The binder covers a mostly helical surface of an AraC family transcriptional regulator from Eubacteriales, where basic and aromatic side chains lie beside a short loop. The binder is a nanobody of 122 residues.

Target sequence: MQKGACSNMDETFMKARAYLAQNYSDPELSLTDLCHYLGFSCSYFSTLFKQKTGLNYSHYITSLRLEQAARLLTDTDDTALSIGYQVGYSAPNYFSRAFKKFYGISPSRYREQNRVPTV

Starting nanobody: QVQLVESGGGLVQAGASLRLSCAASGSVSTDGFPTMGWYRQAPGKQRELVAAINTGFGITNYADSVKGRFTISRDRAKNMVYLQMNSLKPEDTAVYYCNFYDIEGLSDIDSWGQGTQVTVSS

Modelled complex:
């Protein structure tokens, strides 16, 4: 059996990951957008996506956004409000709650515990 | 409402291991993806995150001071969360609290246990 068939599907998921990594900050980004980009029906692709990544689309995009938010909290002085918008949340209250569900602490406590305090 | 019962604390010597357990009961989220975690508070200090786990996202988050020594795990079938604490140090001395957090509509579920004392002697 040739590796070309496995390599072709691997290339598809590399394209999917790259597309999401480039576009996660758009609050309107959807599974439909990804599927149209790749040329698949969403019913077929959503199943394959979960099988390949271990996460459904919603959880995957949430992970990308909140991992980037954590980096911004440690690397910048931007407000949690600004960071929420930067990573694709249109509702700041939901960003803070989603962040706490993901990391176990609020954005402000995450920054406090993961940065050297400025005096 | 979610009720949490911690167990497994005690007095140990530096370098020893302990395993904390937290049993969750009561009205829990129907999606099964709450965030559970361990937090600790030493006398005169603020409560701090030790470790949190969310199996829905497949993520764990550890405080830097415990990375490589502590491991959080969850048994969804038993509704339990555990903290394996290895290579314990006197600075790990604190009351350890279990937490259950989830988003439920406009309200959050944010429930805490009563705590279990961990004391590490030099």
């Amino acid at each position: 059996m040739q590796k070309g068939a496995c390599s072709n599907m691997d290339e598809t998921f590399m394209k999917a990951r790259a597309y999401l990594a480039q576009n996660y900050s758009d609050p309107e980004l959807s599974l439909t957008d990804l599927c149209h980009y790749l040329g698949f029906s969403c019913s077929y692709f959503s199943t394959l996506f979960k099988q390949k990544t271990g996460l459904n689309y919603s959880h995957y995009i949430t992970s990308l956004r909140l991992e980037q938010a954590a980096r911004l909290l440690t690397d910048t002085d931007d407000t949690a409000l600004s960071i929420g918008y930067q990573v694709g949340y249109s509702a700041p209250n939901y960003f803070s709650r989603a962040f706490k569900k993901f990391y176990g602490i609020s954005p402000s406590r995450y920054r406090e515990q993961n940065r050297v305090p400025t005096v | 409402q979610v009720q949490l019962v911690e167990s497994g604390g005690g007095l140990v010597q530096a370098g020893a291991s302990l395993r904390l357990s937290c049993a969750a009961s009561g009205s829990v989220s129907t999606d099964g993806f709450p965030t559970m975690g361990w937090y600790r508070q030493a006398p005169g200090k603020q409560r701090e995150l030790v470790a949190a786990i969310n199996t829905g996202f497949g993520i764990t988050n550890y405080a830097d001071s415990v990375k490589g020594r502590f491991t959080i795990s969850r048994d969804r079938a038993k509704n339990m969360v555990y903290l394996q604490m290895n290579s314990l140090k006197p600075e790990d001395t604190a009351v350890y609290y279990c937490n259950f957090y989830d988003i439920e509509g406009l309200s959050d579920i944010d429930s805490w246990g009563q705590g279990t004392q961990v004391t590490v002697s030099s």

Numbering runs sequentially along each chain and follows no antibody scheme. The structures are models, and every effect on binding comes from computation rather than experiment. Each variant changes the nanobody and is compared with the working design, the best found so far.

## Variant 1: T35N

Thr35, in CDR1, hydrogen-bonds to the backbone of the target's Lys101. With T35N, predicted affinity falls sharply. The variant has no reliable docked model. Asparagine is also polar, but its different reach and shape may fit poorly against this backbone.

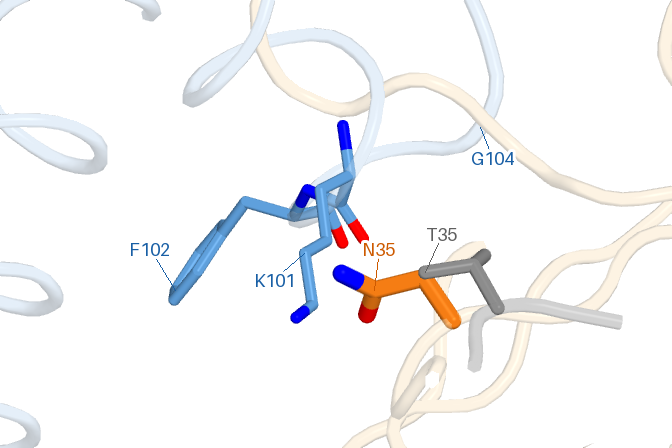
T35N overlaid on the earlier pose, with the old side chain gray, the new one orange and target Lys101, Phe102 and Gly104 blue. The close-ups each come from a single predicted structure, whose polar contacts are dashed; the text counts only contacts that most of the models share.

## Variant 2: N61M

Asn61, in CDR2, lies against the target's Tyr103 and hydrogen-bonds to its backbone. N61M is a much poorer predicted binder, with no dependable placement on the target. Methionine cannot replace the amide's hydrogen bond, which probably matters here.

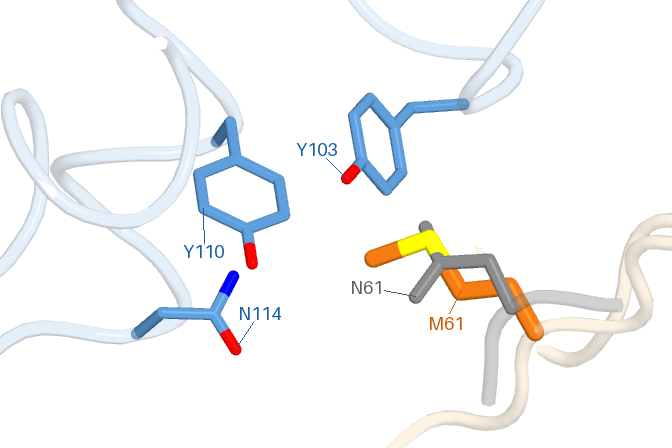
N61M with target Tyr103, Tyr110 and Asn114.

## Variant 3: T35W+Y101D+I103Y

Thr35 bonds to the backbone of target Lys101. In CDR3, Tyr101 rests on target Lys100 and Lys101, and Ile103 on target Arg97 and Lys101. The variant scores far below the working design, and its pose is uncertain. Added bulk or the loss of an aromatic surface could be responsible, but the changes cannot be separated.

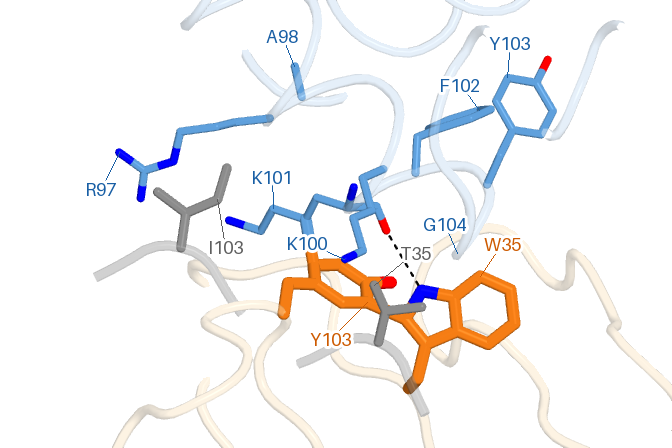
T35W and I103Y with target Arg97 and Lys100 through Gly104.

## Variant 4: T35I+D108E

This pair alters Thr35, with its bond to target Lys101, and CDR3's Asp108, which forms a salt bridge with target Arg97. The modelled interaction gets much weaker. Both changes are modest, one replacing a hydroxyl and one lengthening an acid, and without a trustworthy pose the contacts offer no explanation.

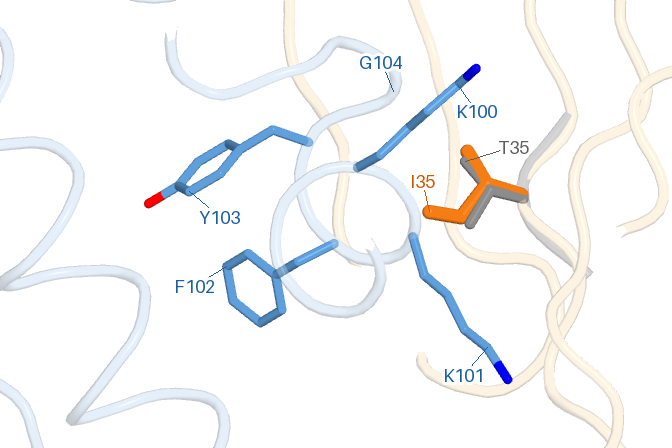
T35I overlaid on the earlier pose, with target Lys100 through Gly104.

## Variant 5: I59V+L106A+D108L

CDR2's Ile59 sits against target Phe102 and Tyr103. In CDR3, Leu106 grazes target Arg97 and Asp108 pairs with its charge. Predicted affinity drops steeply, and no convincing complex emerges. Removing the acid and trimming the hydrophobic side chains are both plausible causes.

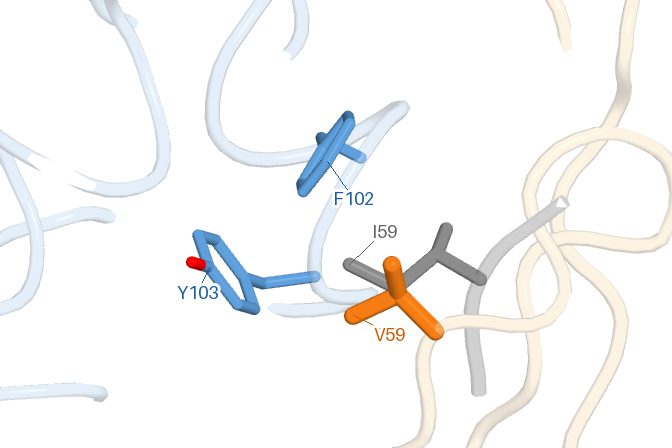
I59V with target Phe102 and Tyr103.

## Variant 6: T60I+I103V

Thr60, in CDR2, has no persistent contact with the target, while Ile103 leans on target Arg97 and Lys101. The variant is a better predicted binder and becomes the working design.

Ile60 also stays off the target, and Val103 keeps only the packing on Arg97. The nanobody's Leu106 gains a backbone hydrogen bond to target Arg97, and its framework Tyr39 gains packing on target Gly104, while Ile59 loses its contact with target Tyr103. The smaller valine may let CDR3 settle differently, though neither change is tested alone.

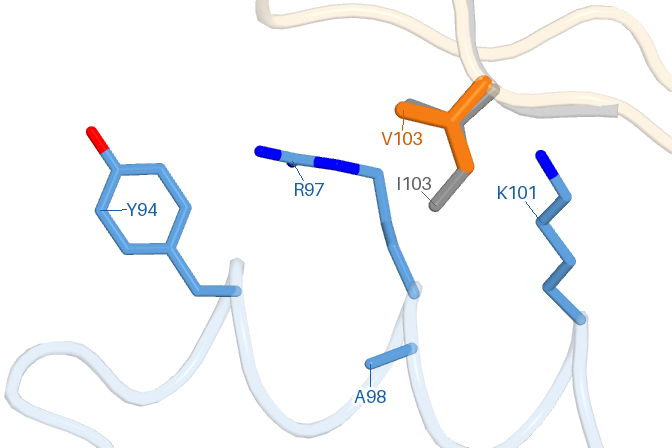
I103V with target Tyr94, Arg97, Ala98 and Lys101.

## Variant 7: D110E

Asp110, in CDR3, forms a salt bridge with target Lys100. D110E scores level with the working design and is not kept. Glu110 preserves the bridge, although the nanobody's Tyr39 stops packing on target Gly104. The flexible lysine can probably accommodate either length of acid.

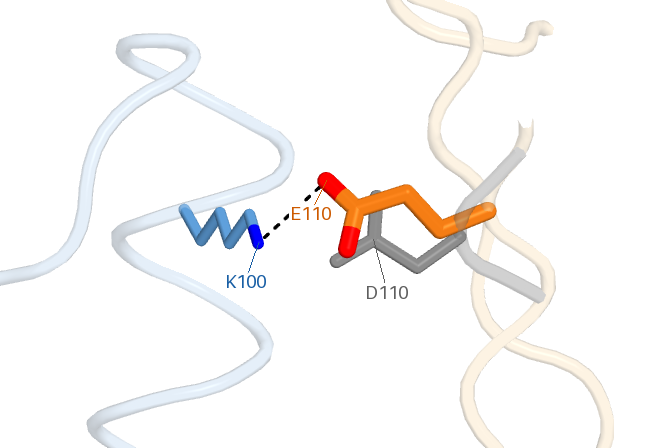
D110E with target Lys100.

## Variant 8: I59P+V103I+D110E

In the working design, Ile59 touches target Phe102, Val103 touches target Arg97, and Asp110 pairs with target Lys100. Together the changes lower predicted affinity.

Pro59 reaches target Phe102 and Tyr103, Ile103 regains target Lys101, and Glu110 keeps its bridge, while Tyr39 loses its packing on target Gly104. Since D110E alone is neutral, suspicion falls on proline's backbone constraint or the restored isoleucine. Touching more residues need not mean a better fit.

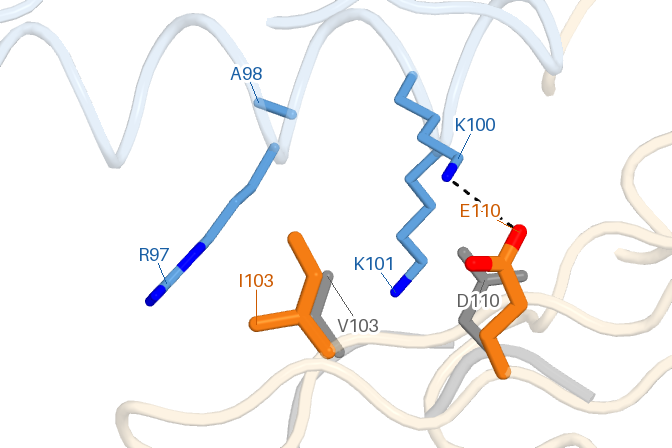
V103I and D110E with target Arg97, Ala98, Lys100 and Lys101.

## Variant 9: F33Y+A52W+N54W

Phe33 in CDR1 and Asn54 in CDR2 brush target Lys101, and CDR2's Ala52 brushes target Tyr103 and Gly104. The result is a far poorer predicted binder that the model cannot place with confidence. Light contact does not imply spare room, and the tryptophans may crowd this stretch.

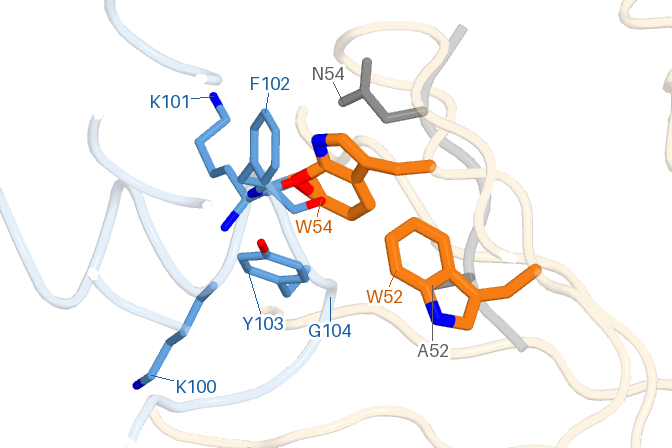
N54W and A52W with target Lys100 through Gly104.

## Variant 10: G56L

The backbone of Gly56, in CDR2, hydrogen-bonds to target His59. G56L makes the modelled interaction much weaker. Leu56 packs on the histidine, but the hydrogen bond is gone. The loop may depend on a backbone shape that glycine adopts more easily than leucine.

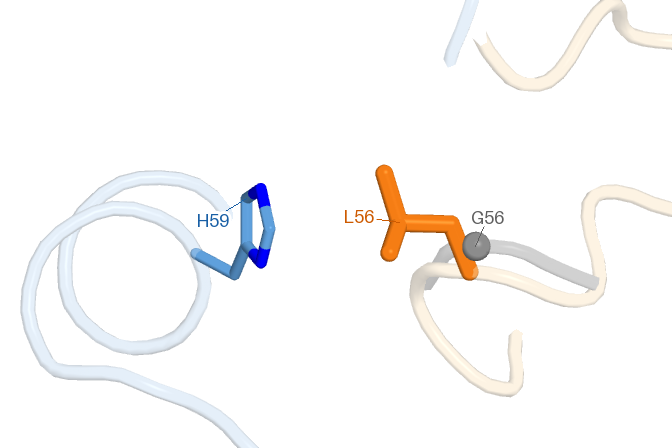
G56L with target His59.

## Variant 11: T35F+Y101P+D102E

Thr35 bonds to the backbone of target Lys101, Tyr101 lies along target Lys100 and Lys101, and CDR3's Asp102 forms a salt bridge with Lys101. This variant scores far below the working design and has no settled pose. Every change disturbs a partner of the same lysine, and proline may also distort CDR3, so no single cause stands out.

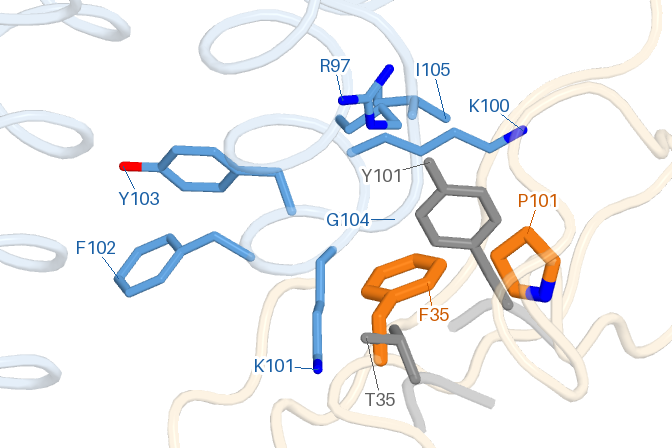
T35F and Y101P overlaid on the earlier pose, with target Arg97 and Lys100 through Ile105.

## Variant 12: D108E

In the working design, Asp108 packs against target Arg97. Predicted affinity is essentially unchanged by D108E, which is not adopted.

Glu108 adds a salt bridge to that packing, and the backbones of the nanobody's Gly32 and Val103 gain hydrogen bonds to target Lys101. Leu106 loses its backbone bond to Arg97, so gains and losses may cancel. This points toward T35I as the trouble in variant 4, although the background differs.

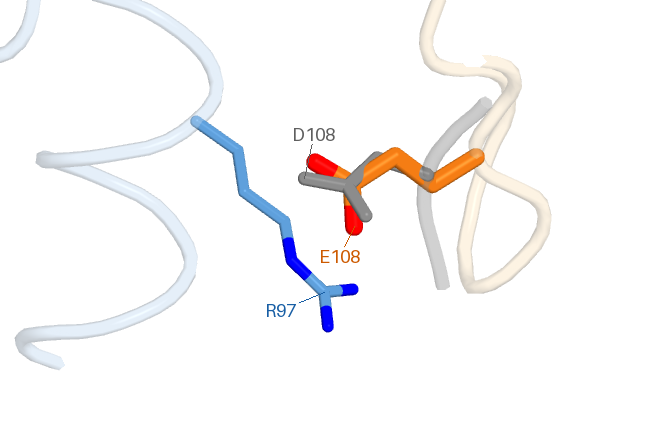
D108E with target Arg97.

## Variant 13: P34F+T35I

Pro34, in CDR1, makes no lasting target contact, and its neighbor Thr35 bonds to the backbone of target Lys101. The modelled interaction weakens greatly, leaving no credible pose. In this background, CDR1 may not tolerate losing the proline's rigidity and the threonine's hydroxyl together.

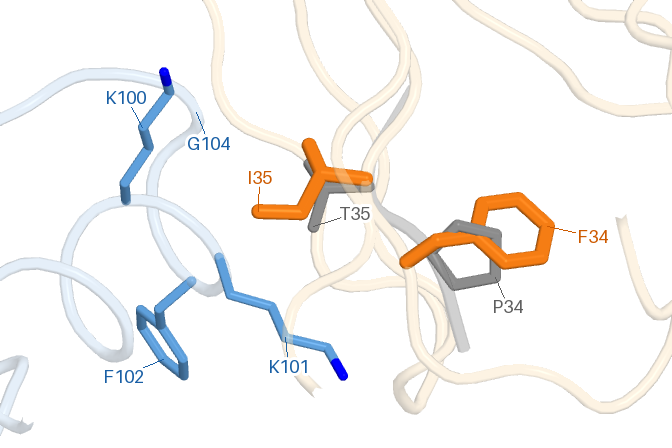
T35I and P34F overlaid on the earlier pose, with target Lys100, Lys101, Phe102 and Gly104.

## Variant 14: F57V+Y101Q+L106I

CDR2's Phe57 nestles among target His59, Thr62, Lys101 and Phe102. Tyr101 covers target Lys100 and Lys101, while Leu106 touches target Tyr94 and bonds through its backbone to Arg97. Predicted affinity falls a long way.

The nanobody shifts. Val57 meets target Leu55 and Phe102, Gln101 retains only Lys101, and Ile106 loses steady contact. Some new contacts form, but the nanobody's Arg47 loses its backbone bond to target Arg109, Asn61 its packing on target Tyr103, and Asp102 its salt bridge. The two aromatic rings probably help hold the original orientation.

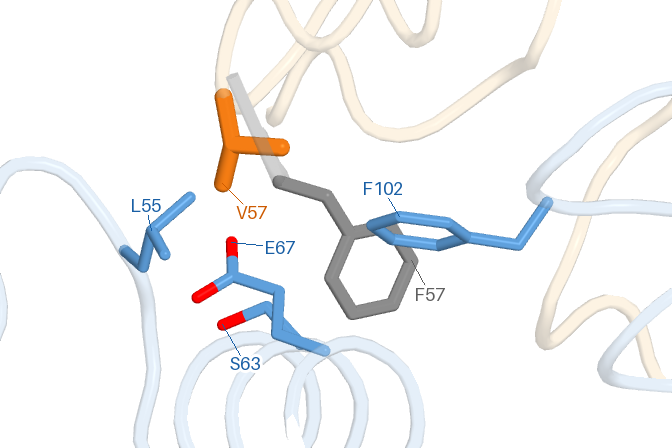
F57V, with the old binder overlaid on the new pose, and target Leu55, Ser63, Glu67 and Phe102.

## Variant 15: G32D+P34F+L106G

Neither Gly32 nor Pro34 in CDR1 contacts the target consistently. Leu106 has its packing on target Tyr94 and its backbone bond to Arg97. The variant scores above the working design and replaces it.

Asp32 makes no steady contact, Phe34 just reaches target Lys101, and Gly106 keeps the backbone bond while giving up Tyr94. Elsewhere in the nanobody, Phe33 now packs on target Leu55, Asn54 bonds to the backbone of target Lys101, and Thr35 gains packing on target Gly104 as Tyr39 loses it. The benefit may come from loop rearrangement, with no one change isolated.

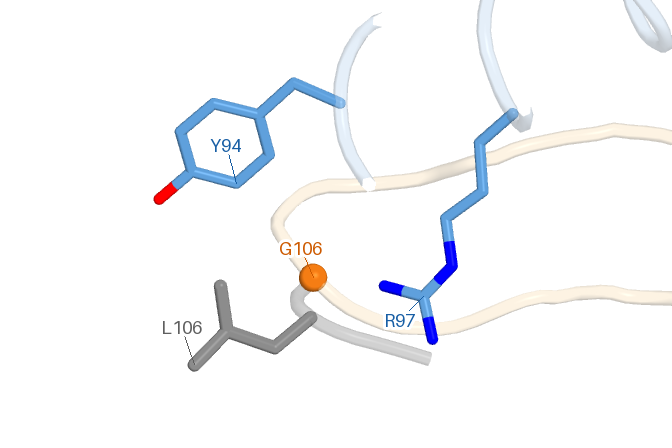
L106G with target Tyr94 and Arg97.

## Variant 16: T35I

Thr35 now packs on target Lys101 and Gly104, without its earlier hydrogen bond. T35I leaves the modelled interaction about as strong as before and is set aside.

Ile35 keeps those contacts and adds target Tyr103. This design differs from variant 13 only by G32D+L106G, so those changes appear to make the isoleucine tolerable, perhaps by letting position 35 work through packing.

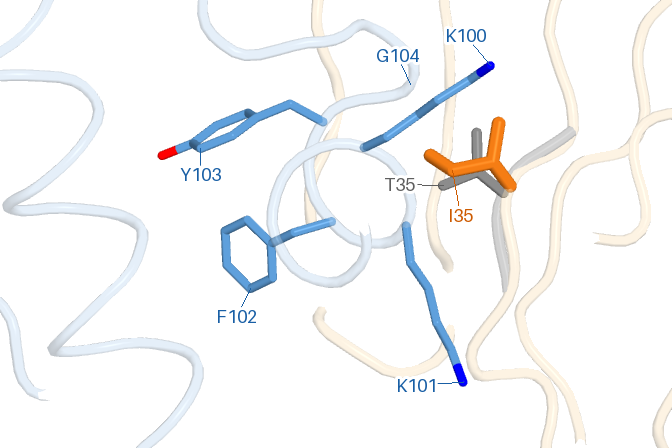
T35I with target Lys100 through Gly104.

## Variant 17: T35L

The same Thr35, resting on target Lys101 and Gly104, becomes leucine. Predicted affinity rises, and T35L is carried forward.

Leu35 touches the same residues. The nanobody's Tyr39 regains its packing on target Gly104, while Val103 loses contact with target Lys101. Leucine branches farther from the backbone than threonine or isoleucine and may fit this spot better, though the contacts alone do not explain the gain.

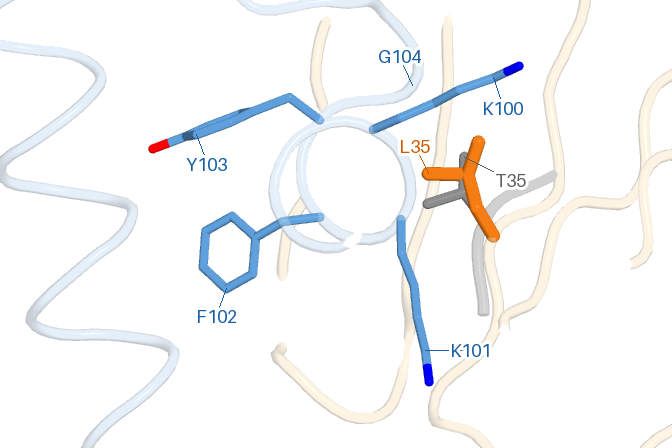
T35L with target Lys100 through Gly104.

## What this target wants

The best design is variant 17, which carries G32D+P34F+T35L+T60I+I103V+L106G. It is a far better predicted binder than the starting nanobody, and its interface is modelled with confidence.

Final nanobody: QVQLVESGGGLVQAGASLRLSCAASGSVSTDDFFLMGWYRQAPGKQRELVAAINTGFGIINYADSVKGRFTISRDRAKNMVYLQMNSLKPEDTAVYYCNFYDVEGGSDIDSWGQGTQVTVSS

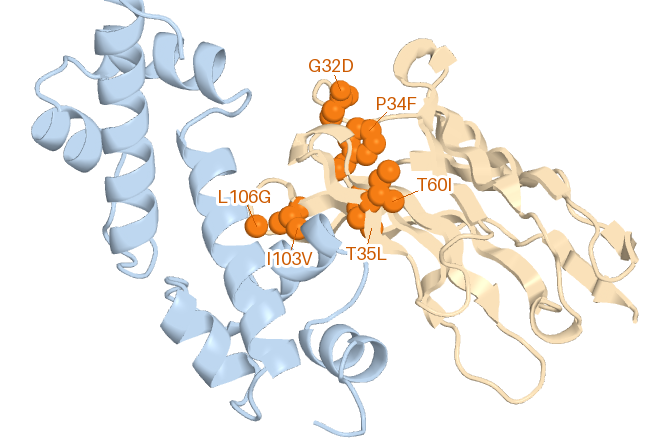
The final complex, with the target pale blue, the binder pale orange and side chains that differ from the start shown as orange spheres.

The predictions favor acids facing the target's basic residues: Asp108 for Arg97, Asp110 for Lys100 and Asp102 for Lys101. Glutamate does about as well at binder position 108 or 110. They also favor keeping the binder's aromatic and hydrophobic cover, with Tyr101 along the lysines, Phe33 on target Leu55 and His59, Phe57 on His59, Thr62 and Phe102, and Ile59 on Phe102 and Tyr103.

The target's exposed backbone takes hydrogen bonds from the binder's Asn54 at Lys101, Asn61 at Tyr103 and Tyr39 at Gly104. The framework contributes further, with Leu49 on target Ile105 and Arg47 bonding to Arg109. Near Arg97, the best design uses small residues, Val103 and Gly106. At binder position 35, leucine is favored in the final loop setting, but every replacement tried in earlier backgrounds belongs to a much poorer predicted binder.

The models argue against losing Gly56 or the amide of Asn61 and, less directly, against large aromatics at binder positions 35, 52 and 54 or removal of the rings at 57 and 101.